# Editing a minibinder against a bacterial DnaT-like ssDNA-binding protein

The target is a bacterial DnaT-like ssDNA-binding protein: MPLIVETGQGIPNADSYVSLEDGRALAAKYGLELPEDDTAAEAALRNDAVYVGLFESQMCGRRVSANQALAFPRTGIDLHGFPQPSNVIPSLVIQAQVMA

The starting minibinder is: SHFNLREFLLRVIGLSEAEQRREFRQQIRELRREKREVERLVASSSGEDRERAERLLDVIEDMIEVLEGMFEIIFGEDGYNNQ

Folding the sequences together gives this model.
Amino acid sequence: MPLIVETGQGIPNADSYVSLEDGRALAAKYGLELPEDDTAAEAALRNDAVYVGLFESQMCGRRVSANQALAFPRTGIDLHGFPQPSNVIPSLVIQAQVMA
Amino acid sequence: SHFNLREFLLRVIGLSEAEQRREFRQQIRELRREKREVERLVASSSGEDRERAERLLDVIEDMIEVLEGMFEIIFGEDGYNNQ
């Protein structure tokens, strides 16, 4: 099944912060390789998204929607002293998913 | 030479909050040390070697940004978002 990408709307069944195409490009930047088979690569990305949320119970702020599947988007978080929009996924979250 | 974010998070999640903060800070310091070493490599390299070192530097910078961002999101100033 194709990935259901969370882009900042609080999607109830999202399973990734990044598309397969963008995930492969970012992995290449980091010298990492996702599985060649698309289904396997999608499964890896789904698993990686779970690890991004590992510390969610300690995170500042809260999920934008009670029904969303992933820890982000969130309201009430700051990065580098600036409030983050609650409808955007910080780039570091996408980077973390691919690094995982 | 490869920092593994998953392994780091799994190791740290089971620690006390004080220990978690220390582990994050320690890992960030180690990456910053590595960044300085790679910066010296870039400065002393040319051609293809320099390009590879620059790509490594870019990766290290991304790793630092991820850890610093997660630290701020997870720990904040005693659990508050920045004012």

All structures and effects on binding here are computed predictions, and none has been measured.

## Helix 3 and the binder's tail

With F75S and N81G applied, predicted binding is weaker than for the starting design, our initial baseline. The binder's F75, on helix 3, only grazes target Q58, and serine grazes target C60 instead. Position 81, in the tail, has no lasting contact either way. Binder E72 gains a hydrogen bond to the backbone of target G81, but binder I74 stops packing against target Q58. The phenylalanine may support its neighbor, though the two edits can't be separated.

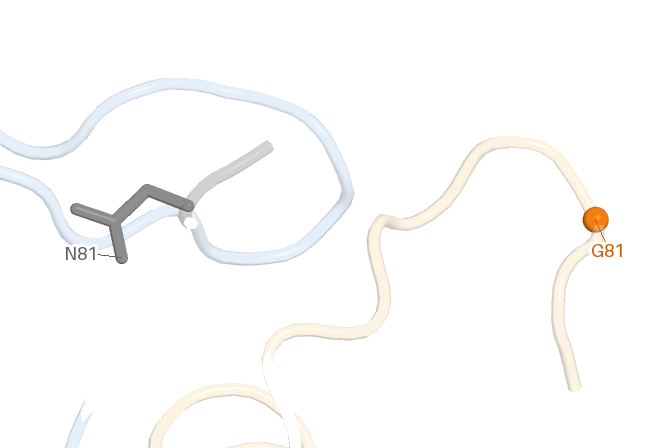
N81G with the old binder laid onto the new pose, in the close-up colors of gray for the old side chain, orange for the new and blue for target residues, none of which is near enough to draw here. The close-ups each come from a single predicted structure, whose polar contacts are dashed; the text follows the consensus of the predictions, so the two can differ.

Predicted affinity for the E65S and N81W mutant stays about the same. Serine gives up the faint touch that E65, on helix 3, makes with target L92, while the tryptophan just brushes target H80. Neither forms a substantial contact, and the baseline stands.

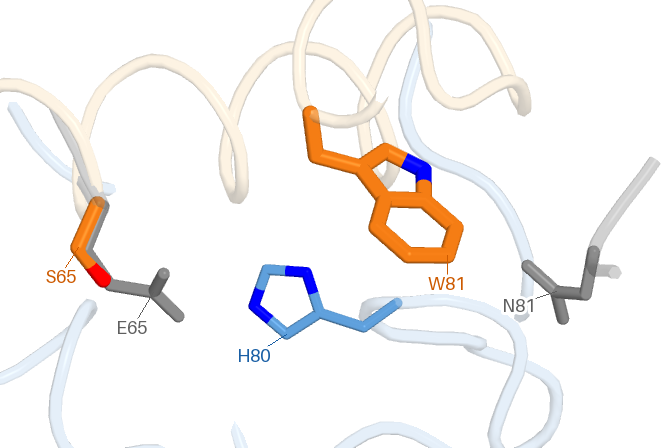
N81W and E65S with target H80, the old binder laid onto the new pose.

## Around the target's Y51 and F55

On this prediction, R6Y with I73H would make binding much weaker. In the baseline, R6 on helix 1 forms a salt bridge with target D48 and lies against target Y51 and A100. I73 on helix 3 nestles among target M59, F72, I77 and L79. The mutant can't be placed reliably, so its contacts are unknown. Losing the charge or putting a polar ring into a hydrophobic pocket could each be responsible.

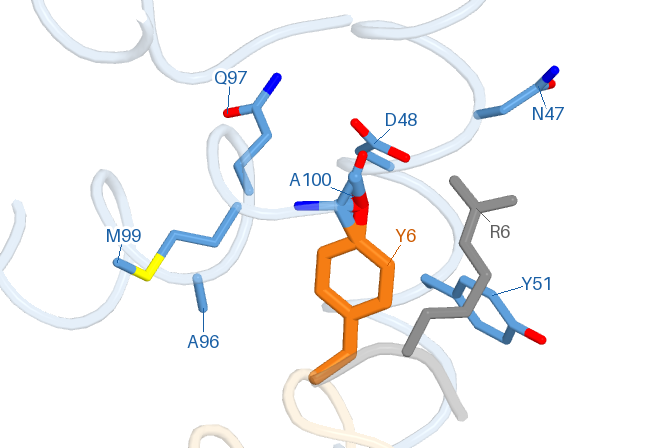
R6Y with nearby target residues, including D48, Y51 and A100.

The I13G and F75Y edits are predicted to compromise affinity. I13, on helix 1, covers target L54 and F55, whereas glycine hardly reaches F55. The tyrosine only skims target F55, Q58 and C60, and binder Q20 picks up packing on F55. Stripping a side chain off a hydrophobic patch is a plausible cost, especially as glycine also tends to destabilize helices, but Y75 may contribute.

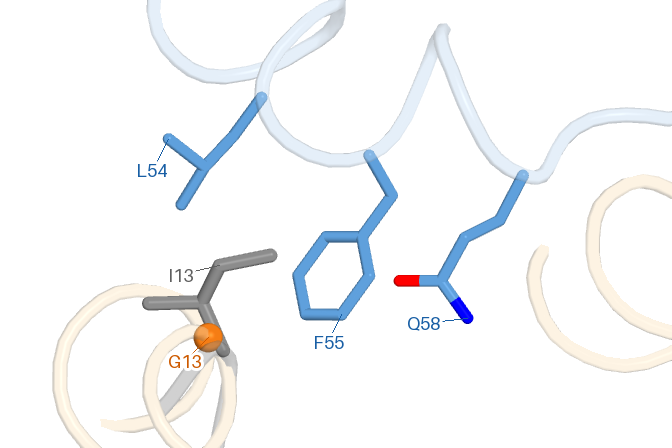
I13G beside target L54, F55 and Q58.

By the model's reckoning, the L10V mutant is a stronger binder than the baseline. Leucine and valine both pack against target Y51 from helix 1, so the contacts don't explain the gain. The shorter side chain may simply fit more comfortably. V10 is carried forward in the new baseline.

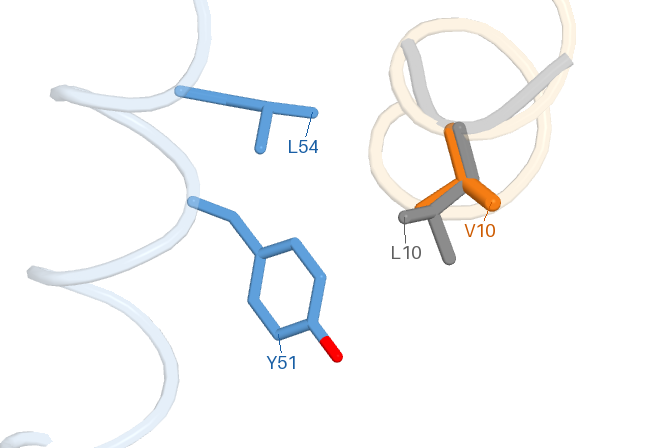
L10V beside target Y51 and L54.

Predicted affinity after R6H and Q20I: sharply reduced. No trustworthy bound arrangement emerges. Histidine is shorter than arginine and mostly neutral, making it a poor partner for target D48. Isoleucine can't make the hydrogen bond that Q20, on helix 2, offers target Q58. Either loss might matter.

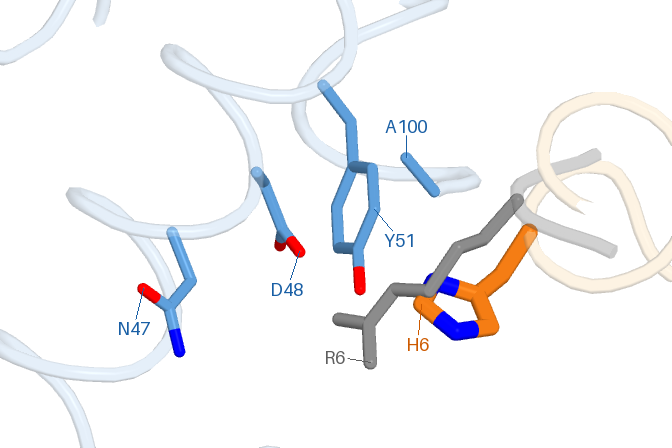
R6H among target N47, D48, Y51 and A100.

## Where helices 1 and 3 meet the target's helices

With E65L applied, binding is expected to weaken. The glutamate lightly touches target L92 and Q95, and leucine finds no stable contact of its own. Elsewhere, binder L5 and V66 both lose their packing on target M99, and binder D58 loses its salt bridge to target K29. This suggests that an edit at the margin can shift how the helices sit.

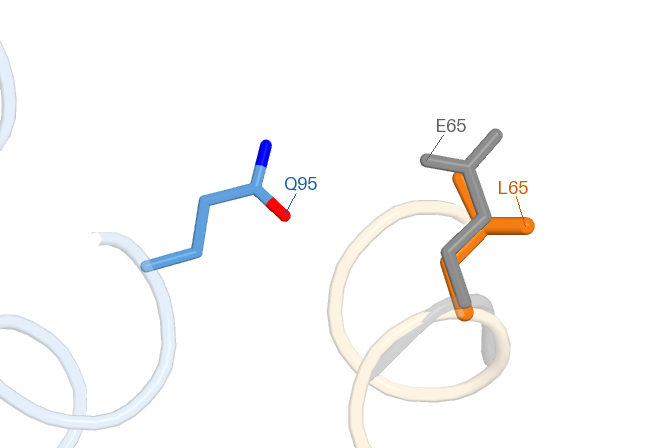
E65L near target Q95.

Predicted affinity for the L9E and E65D mutant goes down. Position 9, on helix 1, still lies against target F55, but now brings a carboxylate to an aromatic surface that probably suits leucine better. D65 keeps only a slight touch on target L92. Binder V59, M70 and E72 gain packing on target K29, F55 and D78 respectively, without rescuing the pair.

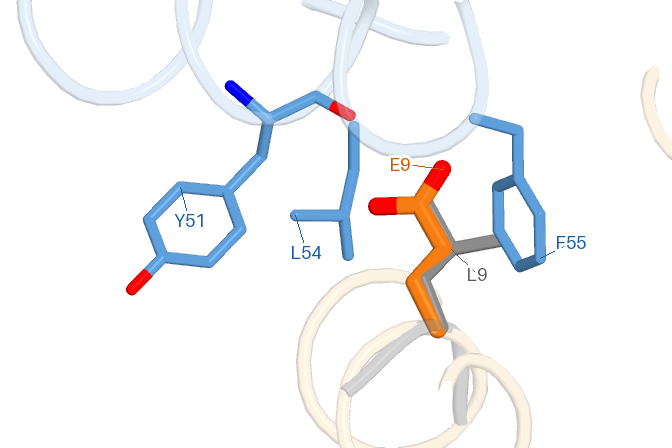
L9E with target Y51, L54 and F55.

On this prediction, D62L would make binding far weaker. From helix 3, the aspartate forms a salt bridge with target K29 and both hydrogen-bonds to and packs against target Y30. Leucine packs against target Y30, Q95 and M99 but can make neither polar interaction. Binder D58 also loses its bridge to K29, and binder V66 comes off target L92, although other packing appears. As a lone edit, this is good evidence that the spot favors a carboxylate over extra hydrophobic surface.

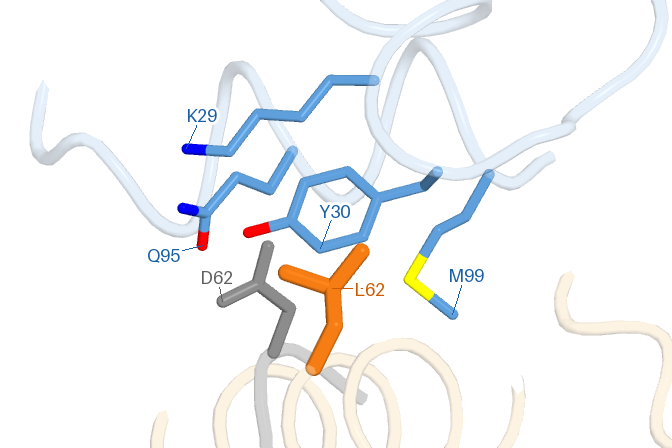
D62L among target K29, Y30, Q95 and M99.

The L9T and D58N edits are predicted to cut affinity severely. Threonine contacts target L54 and F55, and binder F24 and M70 now also reach F55. On helix 3, the neutral asparagine loses the salt bridge that D58 makes with target K29. A smaller, more polar residue on the aromatic patch and the missing charge are both candidate causes.

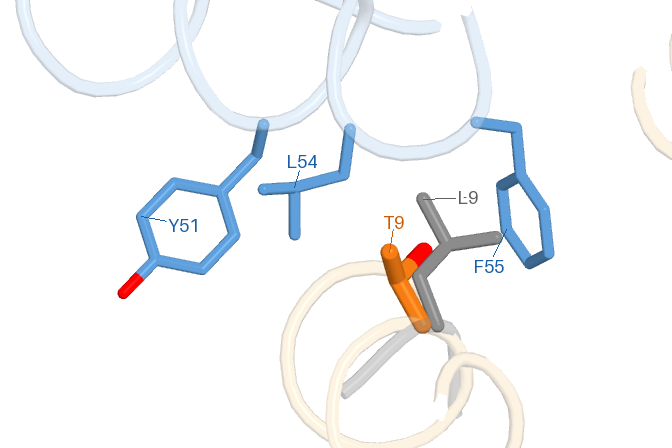
L9T with target Y51, L54 and F55.

By the model's reckoning, the I13N and E77V mutant is a much weaker binder than the baseline. Asparagine still sits on target L54 and F55, but an amide is a poor chemical match for them. In the binder's tail, valine removes a negative charge near target D78 and makes no lasting contact. The bridge from binder D58 to target K29 also disappears. Since relieving repulsion ought to help, I13N is the likelier culprit, though it isn't tested alone.

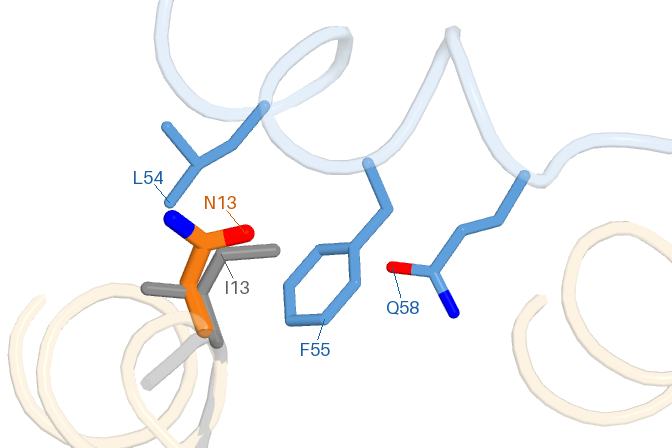
I13N beside target L54, F55 and Q58.

## The target's D48 and its H80 loop

Predicted affinity after R6Q and E72Q: reduced. Q6 keeps the packing on target Y51 and A100 but loses the salt bridge to target D48. On helix 3, Q72 preserves the glutamate's packing on target L79 and its hydrogen bond to the backbone of target H80, and adds a further bond to H80. With those contacts intact, suspicion falls mainly on the missing arginine.

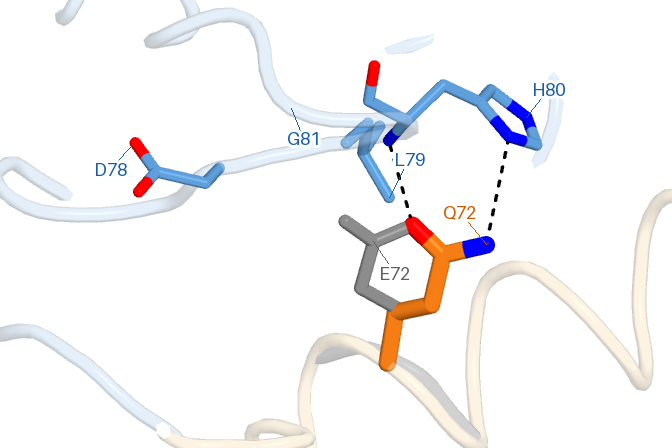
E72Q beside target D78, L79, H80 and G81.

With E72G and I73Q applied, binding is expected to be greatly reduced. The model settles on no convincing complex. Glycine removes the side chain lying along target L79, and glutamine brings a polar group to the pocket of target M59, F72, I77 and L79. Both mutants that put a polar residue at 73 lose a dependable fit, though each carries a second edit.

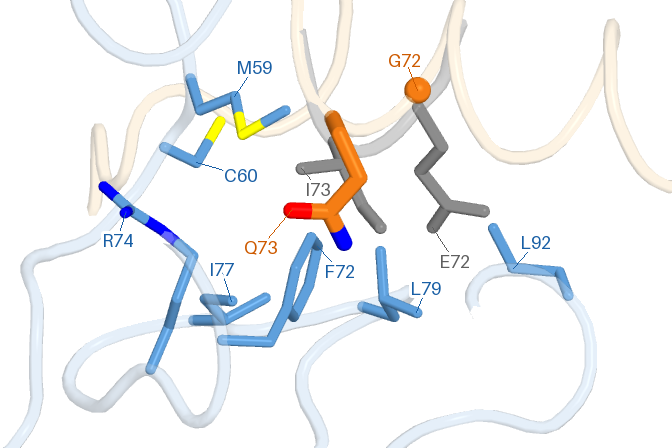
I73Q and E72G with target residues including M59, C60, F72, I77 and L79.

## The helical contacts and the binder's loops

Predicted affinity for the D58E and G79P mutant goes up. E58 only grazes target K29, where the aspartate makes a salt bridge, so that bridge appears dispensable. Position 79 in the tail has no stable target contact before or after, while binder E72 gains packing on target D78. Proline might restrain the tail, and glutamate generally suits a helix better than aspartate, but the contacts don't single out either edit. Both join the baseline.

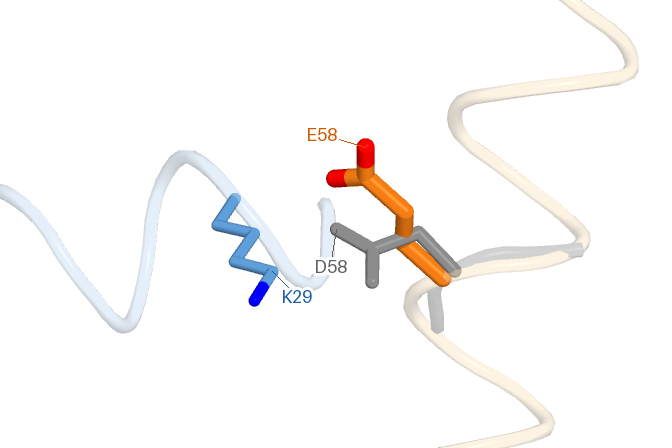
D58E near target K29.

On this prediction, L9A would make binding weaker. Alanine still touches target F55, and binder F24 and M70 gain contact with that ring, as they do in the mutant carrying L9T. Those neighbors apparently can't make up for the leucine. This single edit suggests that position 9 needs hydrophobic bulk, consistent with the glutamate and threonine results.

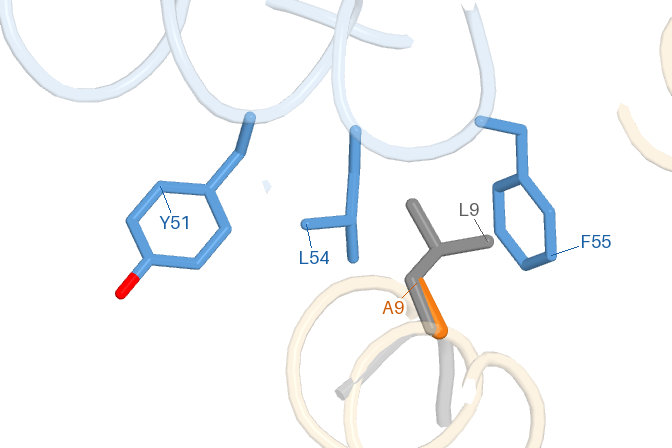
L9A with target Y51, L54 and F55.

The R6L edit is predicted to lower affinity drastically. Leucine retains the packing on target Y51 and A100 but can't pair with target D48. With no second edit involved, the loss belongs to position 6, and points to a need for arginine's charge or its long reach.

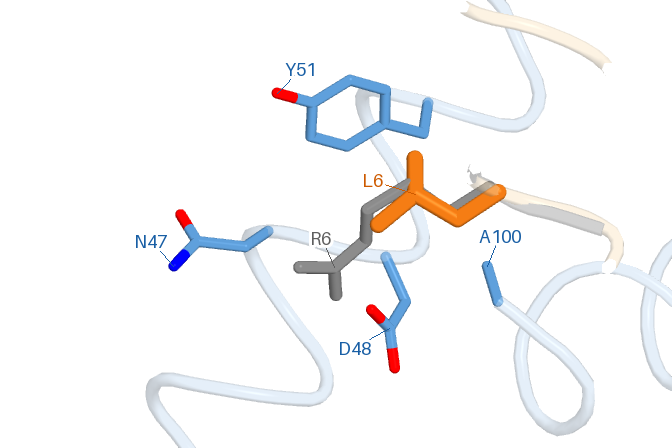
R6L among target N47, D48, Y51 and A100.

By the model's reckoning, the G14K and S46G mutant is about as good a binder as the baseline. Both positions lie in binder loops and have no lasting target contact before or after, which fits the neutral result. Neither edit is kept.

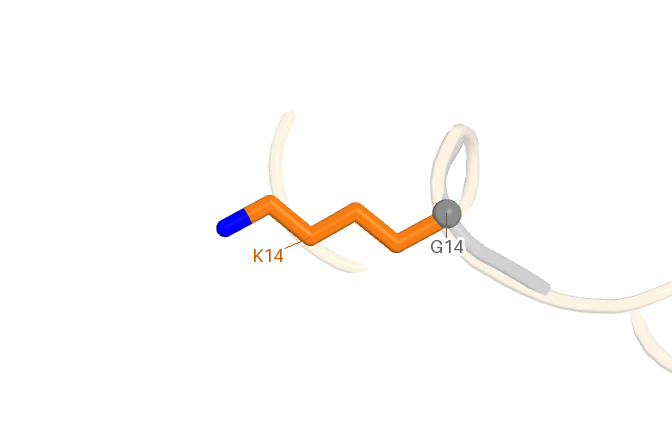
G14K, with no target residue near enough to draw.

Predicted affinity after E65G and N81A: improved. E65 brushes target S91, L92 and Q95, glycine brushes only L92, and position 81 still has no stable contact. The contacts offer no clear explanation. Less bulk at 65 might let helix 3 settle, but the mutant with serine there shows no gain, and A81 could play a part. Both edits are kept.

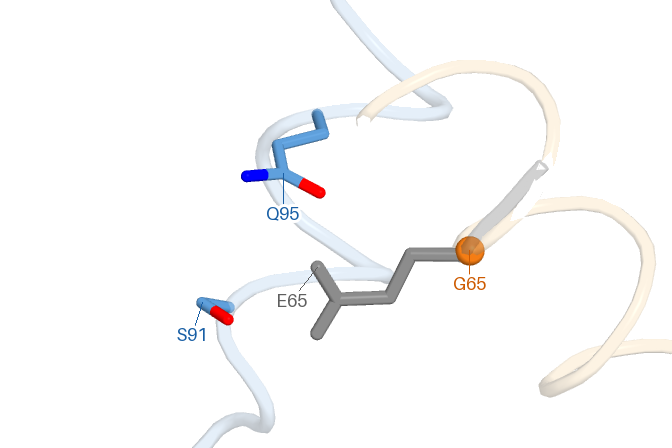
E65G near target S91 and Q95.

## What the target wants from a binder

The best design carries L10V, D58E, E65G, G79P and N81A. It has a confidently modelled interface and is predicted to bind far better than the starting design.

Its sequence is: SHFNLREFLVRVIGLSEAEQRREFRQQIRELRREKREVERLVASSSGEDRERAERLLEVIEDMIGVLEGMFEIIFGEDPYANQ

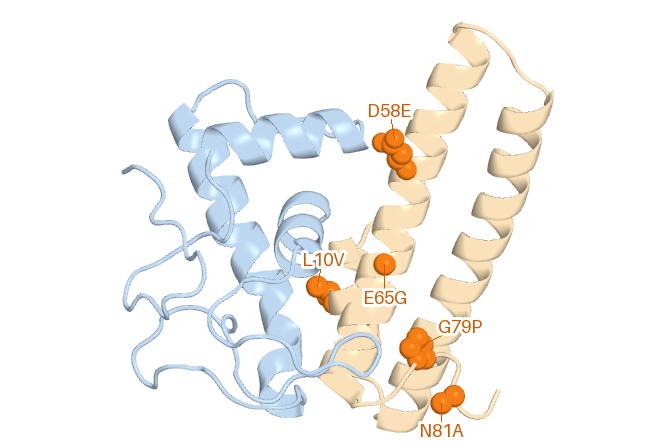
The final complex, with the target pale blue, the binder pale orange and side chains that differ from the start as orange spheres.

The predictions favor hydrophobic cover for target Y51, L54 and F55: leucine at binder position 9, valine over leucine at 10, and probably isoleucine at 13. They also favor keeping binder I73 in the pocket of target M59, F72, I77 and L79, with its backbone bonded to target C60. Binder L5, V12, V59, M63, V66 and I74 supply further nonpolar packing, though none is edited here.

Among polar residues, the predictions favor binder D62 against target K29 and Y30, and arginine at 6. Every mutant replacing R6 fares worse, although its bridge to target D48 is absent from the final model, so that bridge may not be the whole reason. Binder Q20 and E72 provide hydrogen bonds to target Q58 and the H80 loop, but their individual value is unresolved.

On these predictions, avoid trading R6 or D62 for hydrophobic packing, shrinking or polarizing the residues on target F55, making position 73 polar, or putting leucine at 65. The margins, at binder positions 58, 65, 79 and 81, leave more room for change, though the gains there come from paired edits and can't be credited to any one residue.